A nanobody against a winged helix-turn-helix protein from Streptosporangiaceae

The surface this nanobody covers is built around a pair of short strands and the turn between them, with the end of a helix on one side, a loop on another, and the target's C-terminal stretch close by. The target is a winged helix-turn-helix domain-containing protein from Streptosporangiaceae, and the sequence used may be just one domain of it. All the structures and outcomes here are computed, from predicted complexes judged at their interface, and none is measured.

The target sequence is: MREPWPFEKVAAAVIEGIDRGGYEPDEVLPSETEMMEEYGVAKKTVRAAVALLREQGWVCTVPTIGTFVASRDKWPTAS

The starting nanobody is: QVQLVESGGGLVQAGGSLRLSCAASGSVSSIQVMGWYRQAPGKERELVAAILIGSGKTYYADSVKGRFTISRDNAKNTVYLQMNSLKPEDTAVYYCAAYLYGERDPYWGQGTQVTVSS

Predicted structure:
Amino acid sequence: MREPWPFEKVAAAVIEGIDRGGYEPDEVLPSETEMMEEYGVAKKTVRAAVALLREQGWVCTVPTIGTFVASRDKWPTAS
Amino acid sequence: QVQLVESGGGLVQAGGSLRLSCAASGSVSSIQVMGWYRQAPGKERELVAAILIGSGKTYYADSVKGRFTISRDNAKNTVYLQMNSLKPEDTAVYYCAAYLYGERDPYWGQGTQVTVSS
């Protein structure tokens, strides 16, 4: 069992925030800079985490507006 | 795969109005966000308005707030941009964009020219 990469840990923390109701659908996540500061990681790590979240269906990124939590029916946990 | 077809652009005098339409076809159920961008010569493409398909929440660039309205018709998979009180600085090619679930890059329409004369 390998240890998670830093970006995987950041992604998991965001998912936990979504699951706990800290972020609602269509809510804007913290900026890249805010996430770098919050998690103590480089910009590339934040971008990798967001890319993973987007690929899994948790978020959608729109340039200039930000990264949004996706509709609940699109979340990976929706069946 | 999504295809976007824009219409409604043209030449209008300052103070006038235009309504742009963007019809989406293909994998439309995967669209999470639709919006309008514009690009004037020598400038970067910029977001004008966006609408989240699930909630209907809208976003606008500060330069168009109160003048432009984005809306959609769920039954037709079409979004509209109502542009009122047009100014010469609104002159640009306007592009429809669709952001799909799980994809980084949006799909783009071919663009429609809007020209506002003084």

Residues are numbered sequentially along each chain, not by an antibody scheme. In the starting model, the binder's CDR1 meets target Cys60, Val62 and Lys74, and CDR2 covers Asp26, Ile65 and Phe68, with framework Leu47 also against Ile65. CDR3 runs from Val62 and Pro63 across to Arg54, Gly57 and Lys74. All mutations are in the binder, and each variant is built on and compared with the reference, the best design up to that point.

Carrying alanine 50 to tyrosine in CDR2, the binder is predicted to bind less well than the reference. The alanine only grazes target Ile65, and with tyrosine the model cannot place the binder confidently. There may be too little room for a ring, though there are no reliable new contacts to confirm it.

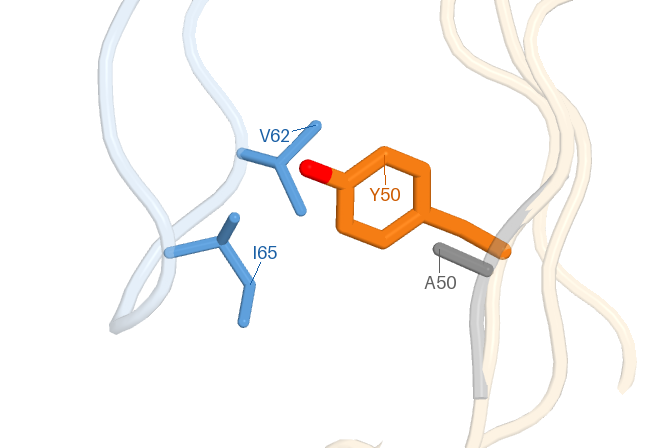
Alanine 50 to tyrosine near target Val62 and Ile65, with the old side chain in gray, the new one in orange and the target's residues in blue. Dashes in these pictures mark polar contacts in a single prediction; the text counts only contacts that most of the models share.

Against the target, the variant with leucine 52 to phenylalanine in CDR2 and tyrosine 101 to glutamine in CDR3 is predicted to perform on a par with the reference. Phe52 lies against target Asp26 and Phe68 as the leucine does. Gln101 keeps the tyrosine's contacts with target Gly57 and Lys74, including the hydrogen bond to the Lys74 backbone. Elsewhere, binder Val33 gains target Phe68 as Tyr59 loses it, and Leu47 reaches target Thr64. The ring at 101 seems dispensable, but the reference stands.

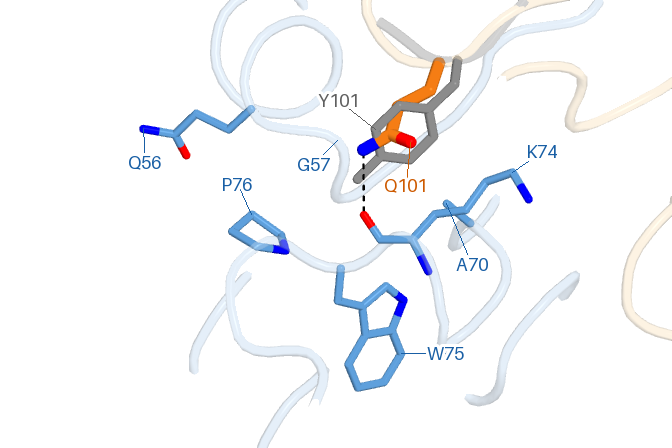
Tyrosine 101 to glutamine, with target Gln56, Gly57, Ala70, Lys74, Trp75 and Pro76.

In CDR3, glutamate 103 to alanine leaves predicted binding about where it is. Both residues only brush target Arg54, so the glutamate has no salt bridge to give up. Binder Arg104 also slips away from Arg54 at no evident net cost. The mutation is not kept.

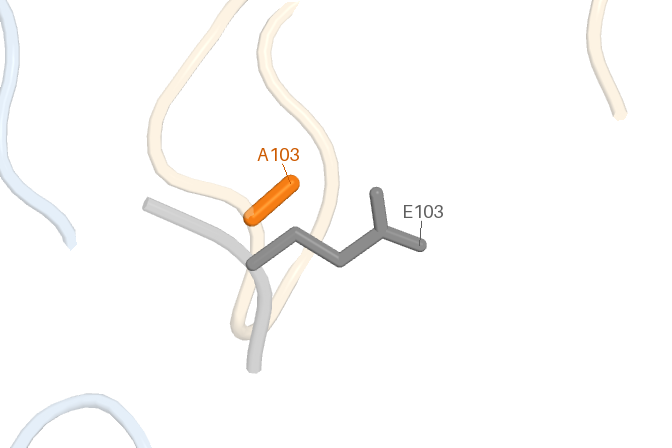
Glutamate 103 to alanine, with no target residue near enough to be drawn.

With tyrosine 101 to isoleucine and glycine 102 to arginine in place, the binder is predicted to outbind the reference by a wide margin. Ile101 still rests against target Gly57 and Lys74, although it cannot make the tyrosine's hydrogen bond. Gly102 has only glancing contact with target Arg54 and Glu55, whereas Arg102 lies along Gln56 and Gly57 and hydrogen-bonds to the backbone of Glu55 and Gln56. Binder Gln32 also gains a hydrogen bond to the backbone of target Ser71.

Target Glu55 and Gln56 close a helix, where exposed carbonyls and a partial negative charge suit an arginine. That is a plausible source of the gain, but the mutations arrive together and neither can claim it alone. This variant becomes the reference.

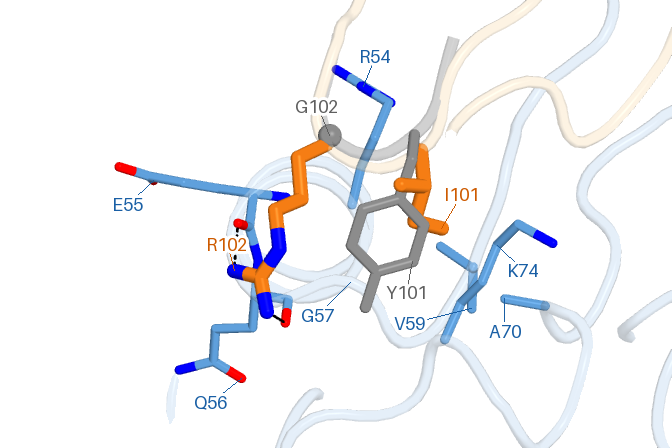
Tyrosine 101 to isoleucine and glycine 102 to arginine, with target Arg54 through Gly57, Val59, Ala70 and Lys74.

Carrying serine 55 to isoleucine in CDR2 and arginine 104 to glutamate in CDR3, the binder is essentially unchanged in predicted binding. Ile55 stays against target Asp26 but loses the serine's hydrogen bonding to it. At 104, a positive charge uncomfortably close to target Arg54 gives way to a salt bridge. The two effects may cancel, or both may be small, since exposed polar interactions compete with water. The pair is not adopted.

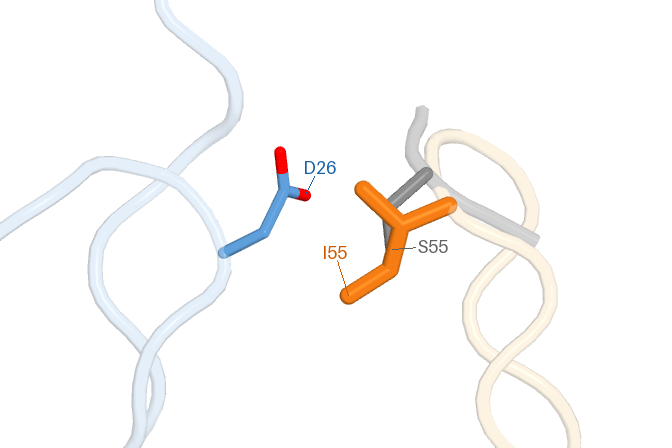
Serine 55 to isoleucine beside target Asp26.

The variant with serine 55 to threonine and arginine 102 to glycine performs far worse than the reference in the prediction. Thr55 preserves the serine's hydrogen bonds and contact with target Asp26. Gly102 gives up the bonds to the Glu55 and Gln56 backbone and the contact with Gln56 and Gly57, while binder Tyr99 picks up target Cys60. Since the threonine changes so little, I read the loss as mostly the missing arginine, though this variant does not isolate it.

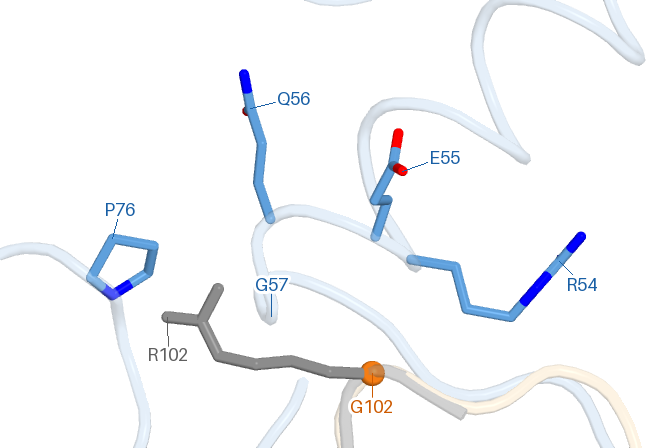
Arginine 102 to glycine, with target Arg54, Glu55, Gln56, Gly57 and Pro76.

Two CDR3 mutations, tyrosine 99 to isoleucine and glutamate 103 to tyrosine, together weaken predicted binding. Tyr99 sits against target Val62 and Pro63, while the shorter isoleucine only skims the stretch from Cys60 to Pro63. Tyr103 is as marginal to target Arg54 as the glutamate. Binder Tyr37 and Pro106 come to lean on Pro63, with Tyr37 hydrogen-bonding to its backbone, but this does not make up the difference. A flat ring is a natural partner for valine and proline, so its removal is the likelier cause.

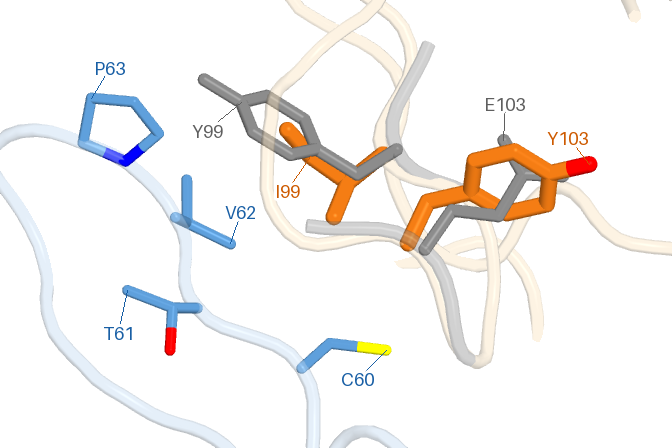
Tyrosine 99 to isoleucine and glutamate 103 to tyrosine, with target Cys60, Thr61, Val62 and Pro63.

With glycine 54 to serine and serine 55 to isoleucine in CDR2, the binder is expected to outbind the reference. Gly54 hardly reaches target Asp26 and Ser71, whereas the new serine hydrogen-bonds to Ser71. Ile55 again trades hydrogen bonding to Asp26 for simple contact, and binder Ile101 and Arg102 ease away from target Gly57. Ile55 brings no net gain when paired with Glu104, which points toward Ser54 here, although the two may work as a unit. Both go into the new reference.

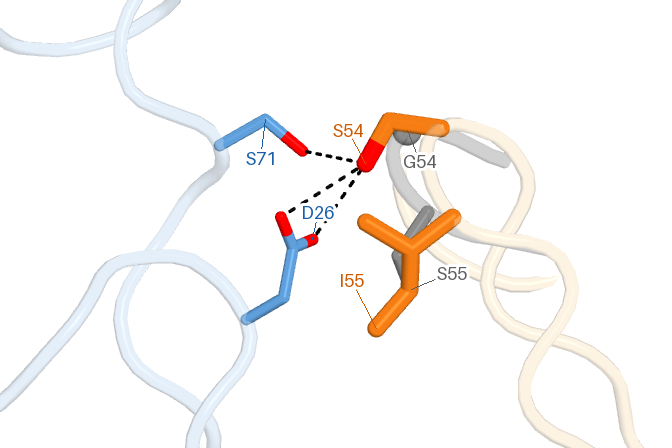
Glycine 54 to serine and serine 55 to isoleucine, with target Asp26 and Ser71.

Carrying valine 28 to isoleucine in CDR1, the binder is predicted to bind much as the reference does. Neither side chain makes lasting contact with the target, so the extra carbon has nothing there to act on. The valine stays.

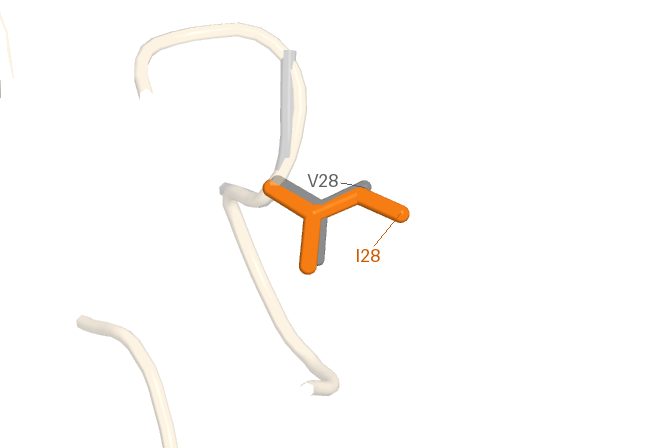
Valine 28 to isoleucine, with no target residue within drawing range.

Against the target, the variant with leucine 100 to tryptophan in CDR3 is predicted to do far worse than the reference. The leucine only brushes target Cys60, and the tryptophan finds no consistent partner on the target. So small a change in contacts does not explain so large a loss. Perhaps the leucine shapes the loop that presents binder Tyr99, Ile101 and Arg102.

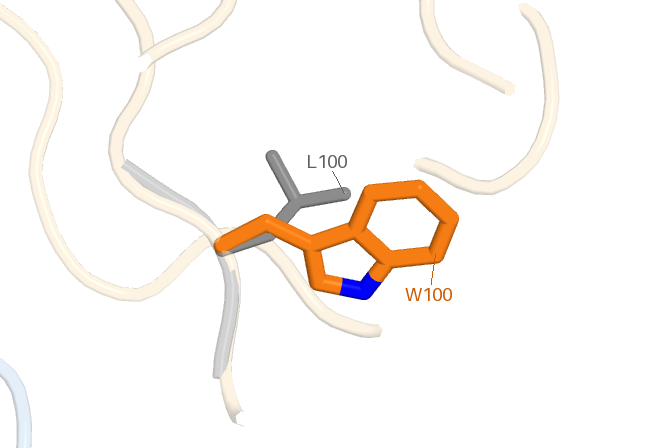
Leucine 100 to tryptophan, with no target residue close enough to show.

Tyrosine 59 to phenylalanine in CDR2, together with leucine 100 to tyrosine, sharply weakens predicted binding. Phe59 keeps the tyrosine's contacts with target Ile65 and Phe68, and binder Ile101 regains target Gly57. Tyr100 loses the leucine's light touch on Cys60 and makes no stable contact of its own. Again the contacts explain little. The tryptophan result casts suspicion on position 100, but a role for the Tyr59 hydroxyl cannot be excluded.

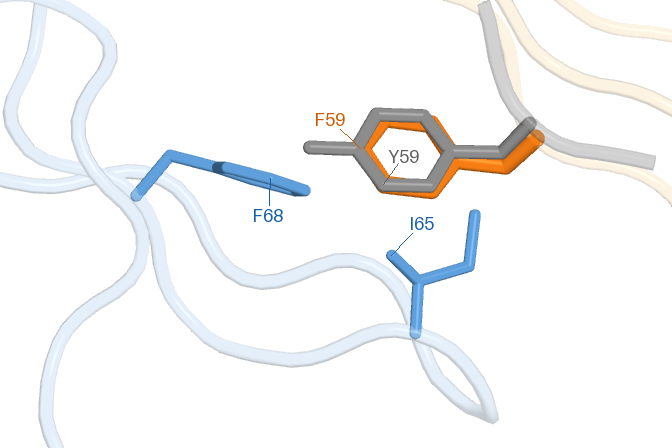
Tyrosine 59 to phenylalanine against target Ile65 and Phe68.

With tyrosine 99 to aspartate in place, the binder is predicted to fall far short of the reference. The ring that covers target Val62 and Pro63 is gone, and the model no longer settles on a trustworthy arrangement of the complex. A short, charged side chain is a poor match for that nonpolar patch. Taken with the isoleucine variant, this suggests that the site wants a broad ring.

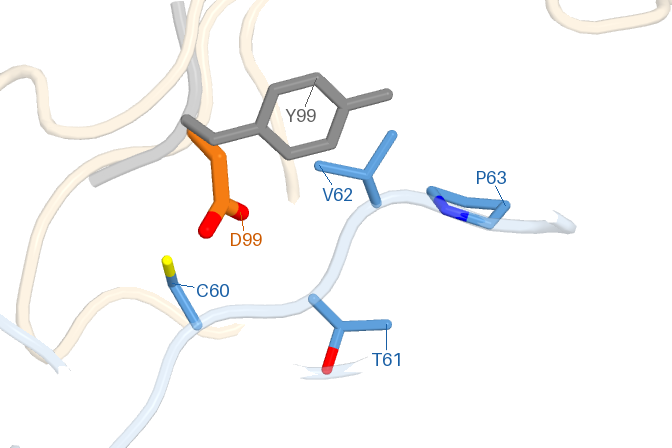
Tyrosine 99 to aspartate, with target Cys60 through Pro63.

Carrying glutamine 32 to methionine in CDR1, the binder improves on the reference in predicted binding. The glutamine hydrogen-bonds to target Asp26 and Ser71 and lies against Cys60 and Ala70. Methionine gives up those bonds but nestles among Cys60, Ala70, Ser71 and Lys74. Binder Val33 also gains target Phe68, and Ile101 gains Gly57 and Ala70. A flexible nonpolar side chain probably fills this spot better, without the cost of stripping water from an amide. The variant becomes the reference.

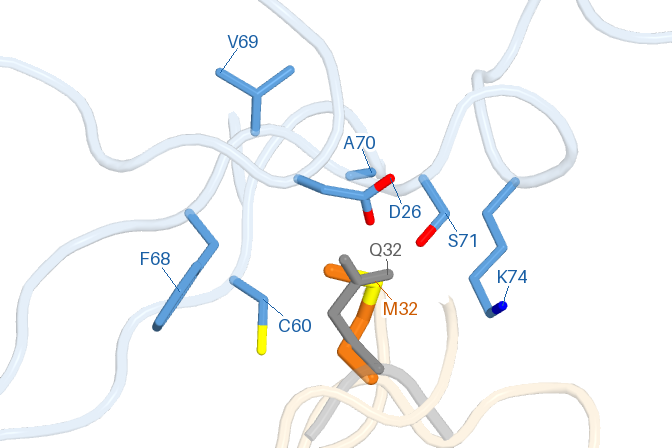
Glutamine 32 to methionine among target Asp26, Cys60, Phe68, Val69, Ala70, Ser71 and Lys74.

The variant with alanine 50 to tryptophan is computed to perform far worse than the reference. Where the alanine scarcely meets target Ile65, the tryptophan presses against both Ile65 and Phe68, but binder Tyr59 loses Phe68. As with tyrosine here, the likely trouble is crowding, with the new contact coming at the expense of an existing fit.

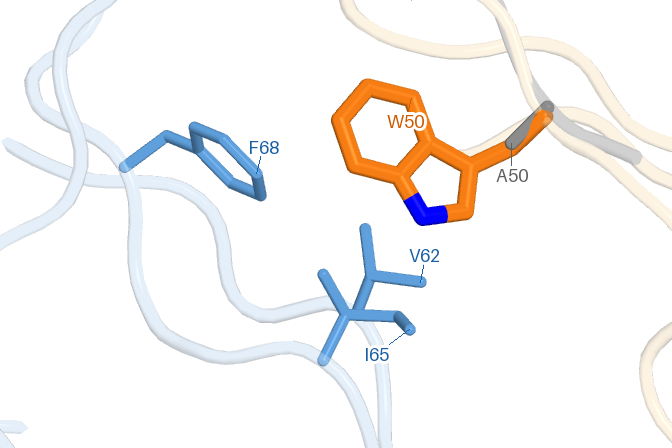
Alanine 50 to tryptophan, with target Val62, Ile65 and Phe68.

Serine 29 to glycine in CDR1, combined with leucine 100 to arginine, greatly weakens predicted binding. Position 29 is only marginally in touch with target Lys74 either way, and Arg100 has no persistent contact in place of the leucine's graze on Cys60. Binder Met32 loses target Lys74, and Val33 loses Phe68. Glycine may loosen CDR1, but every variant that replaces Leu100 fares badly, which fits a structural role for that leucine.

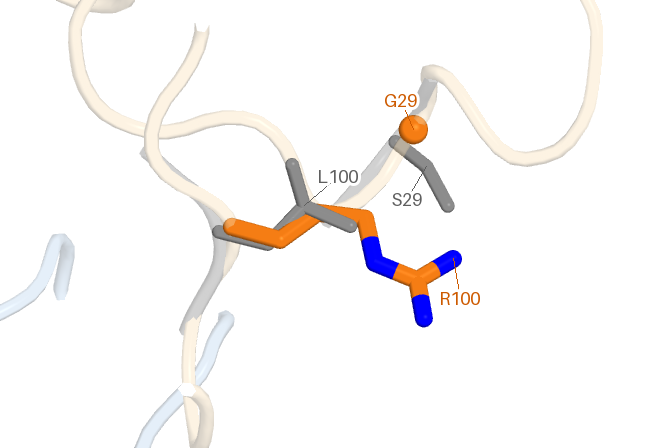
Serine 29 to glycine and leucine 100 to arginine, with no target residue near enough to appear.

With alanine 50 to isoleucine and tyrosine 59 to arginine in place, the binder is predicted to underperform the reference by a large margin. Ile50 makes firmer contact with target Ile65 than the alanine does. Arg59, however, only skims target Val28, Ile65 and Phe68, where the tyrosine sits snugly against the latter two, and binder Val33 loses Phe68. Bulk at 50 and a charge facing nonpolar residues could both contribute.

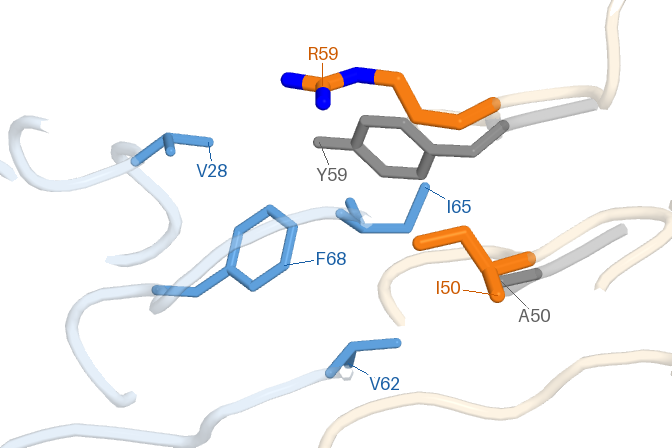
Tyrosine 59 to arginine and alanine 50 to isoleucine, with target Val28, Val62, Ile65 and Phe68.

The best design overall carries glutamine 32 to methionine, glycine 54 to serine, serine 55 to isoleucine, tyrosine 101 to isoleucine and glycine 102 to arginine. It is predicted to bind far better than the starting nanobody, and its interface is modelled with confidence.

Its sequence is: QVQLVESGGGLVQAGGSLRLSCAASGSVSSIMVMGWYRQAPGKERELVAAILISIGKTYYADSVKGRFTISRDNAKNTVYLQMNSLKPEDTAVYYCAAYLIRERDPYWGQGTQVTVSS

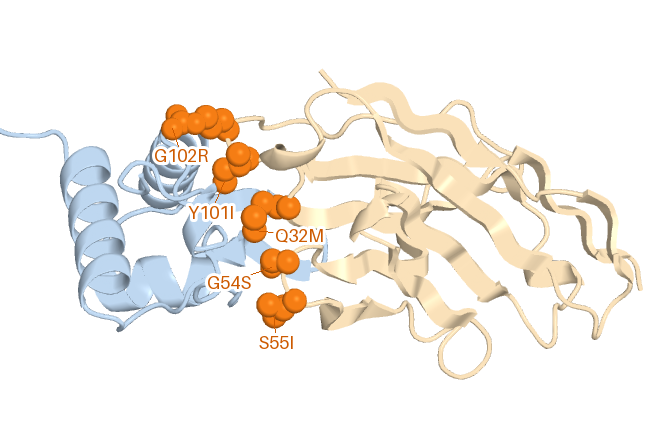
The whole final complex, with the target in pale blue, the binder in pale orange and the side chains that differ from the start as orange spheres.

On this target, the predictions favor nonpolar cover over the strands and their turn. That means binder Tyr99 on target Val62 and Pro63, Tyr59 on Ile65 and Phe68, support from Val33, Leu47 and Leu52, and Met32 with Ile101 around target Ala70 and Lys74. At the edges they favor well-placed hydrogen bonds, from binder Arg102 to the helix end at target Glu55 and Gln56, and from Ser54, with Ile55 beside it, to target Ser71 and, in the final model, Asp26.

They also favor keeping binder Ala50 small and retaining Leu100, although neither makes much contact. The changes they argue against are bulk at 50, an aromatic or arginine at 100, and loss of the ring at 99, and probably also a charge at 59 or glycine at 102. The changes tried at binder positions 28, 103 and 104 bring no predicted gain, even when one adds a salt bridge to target Arg54.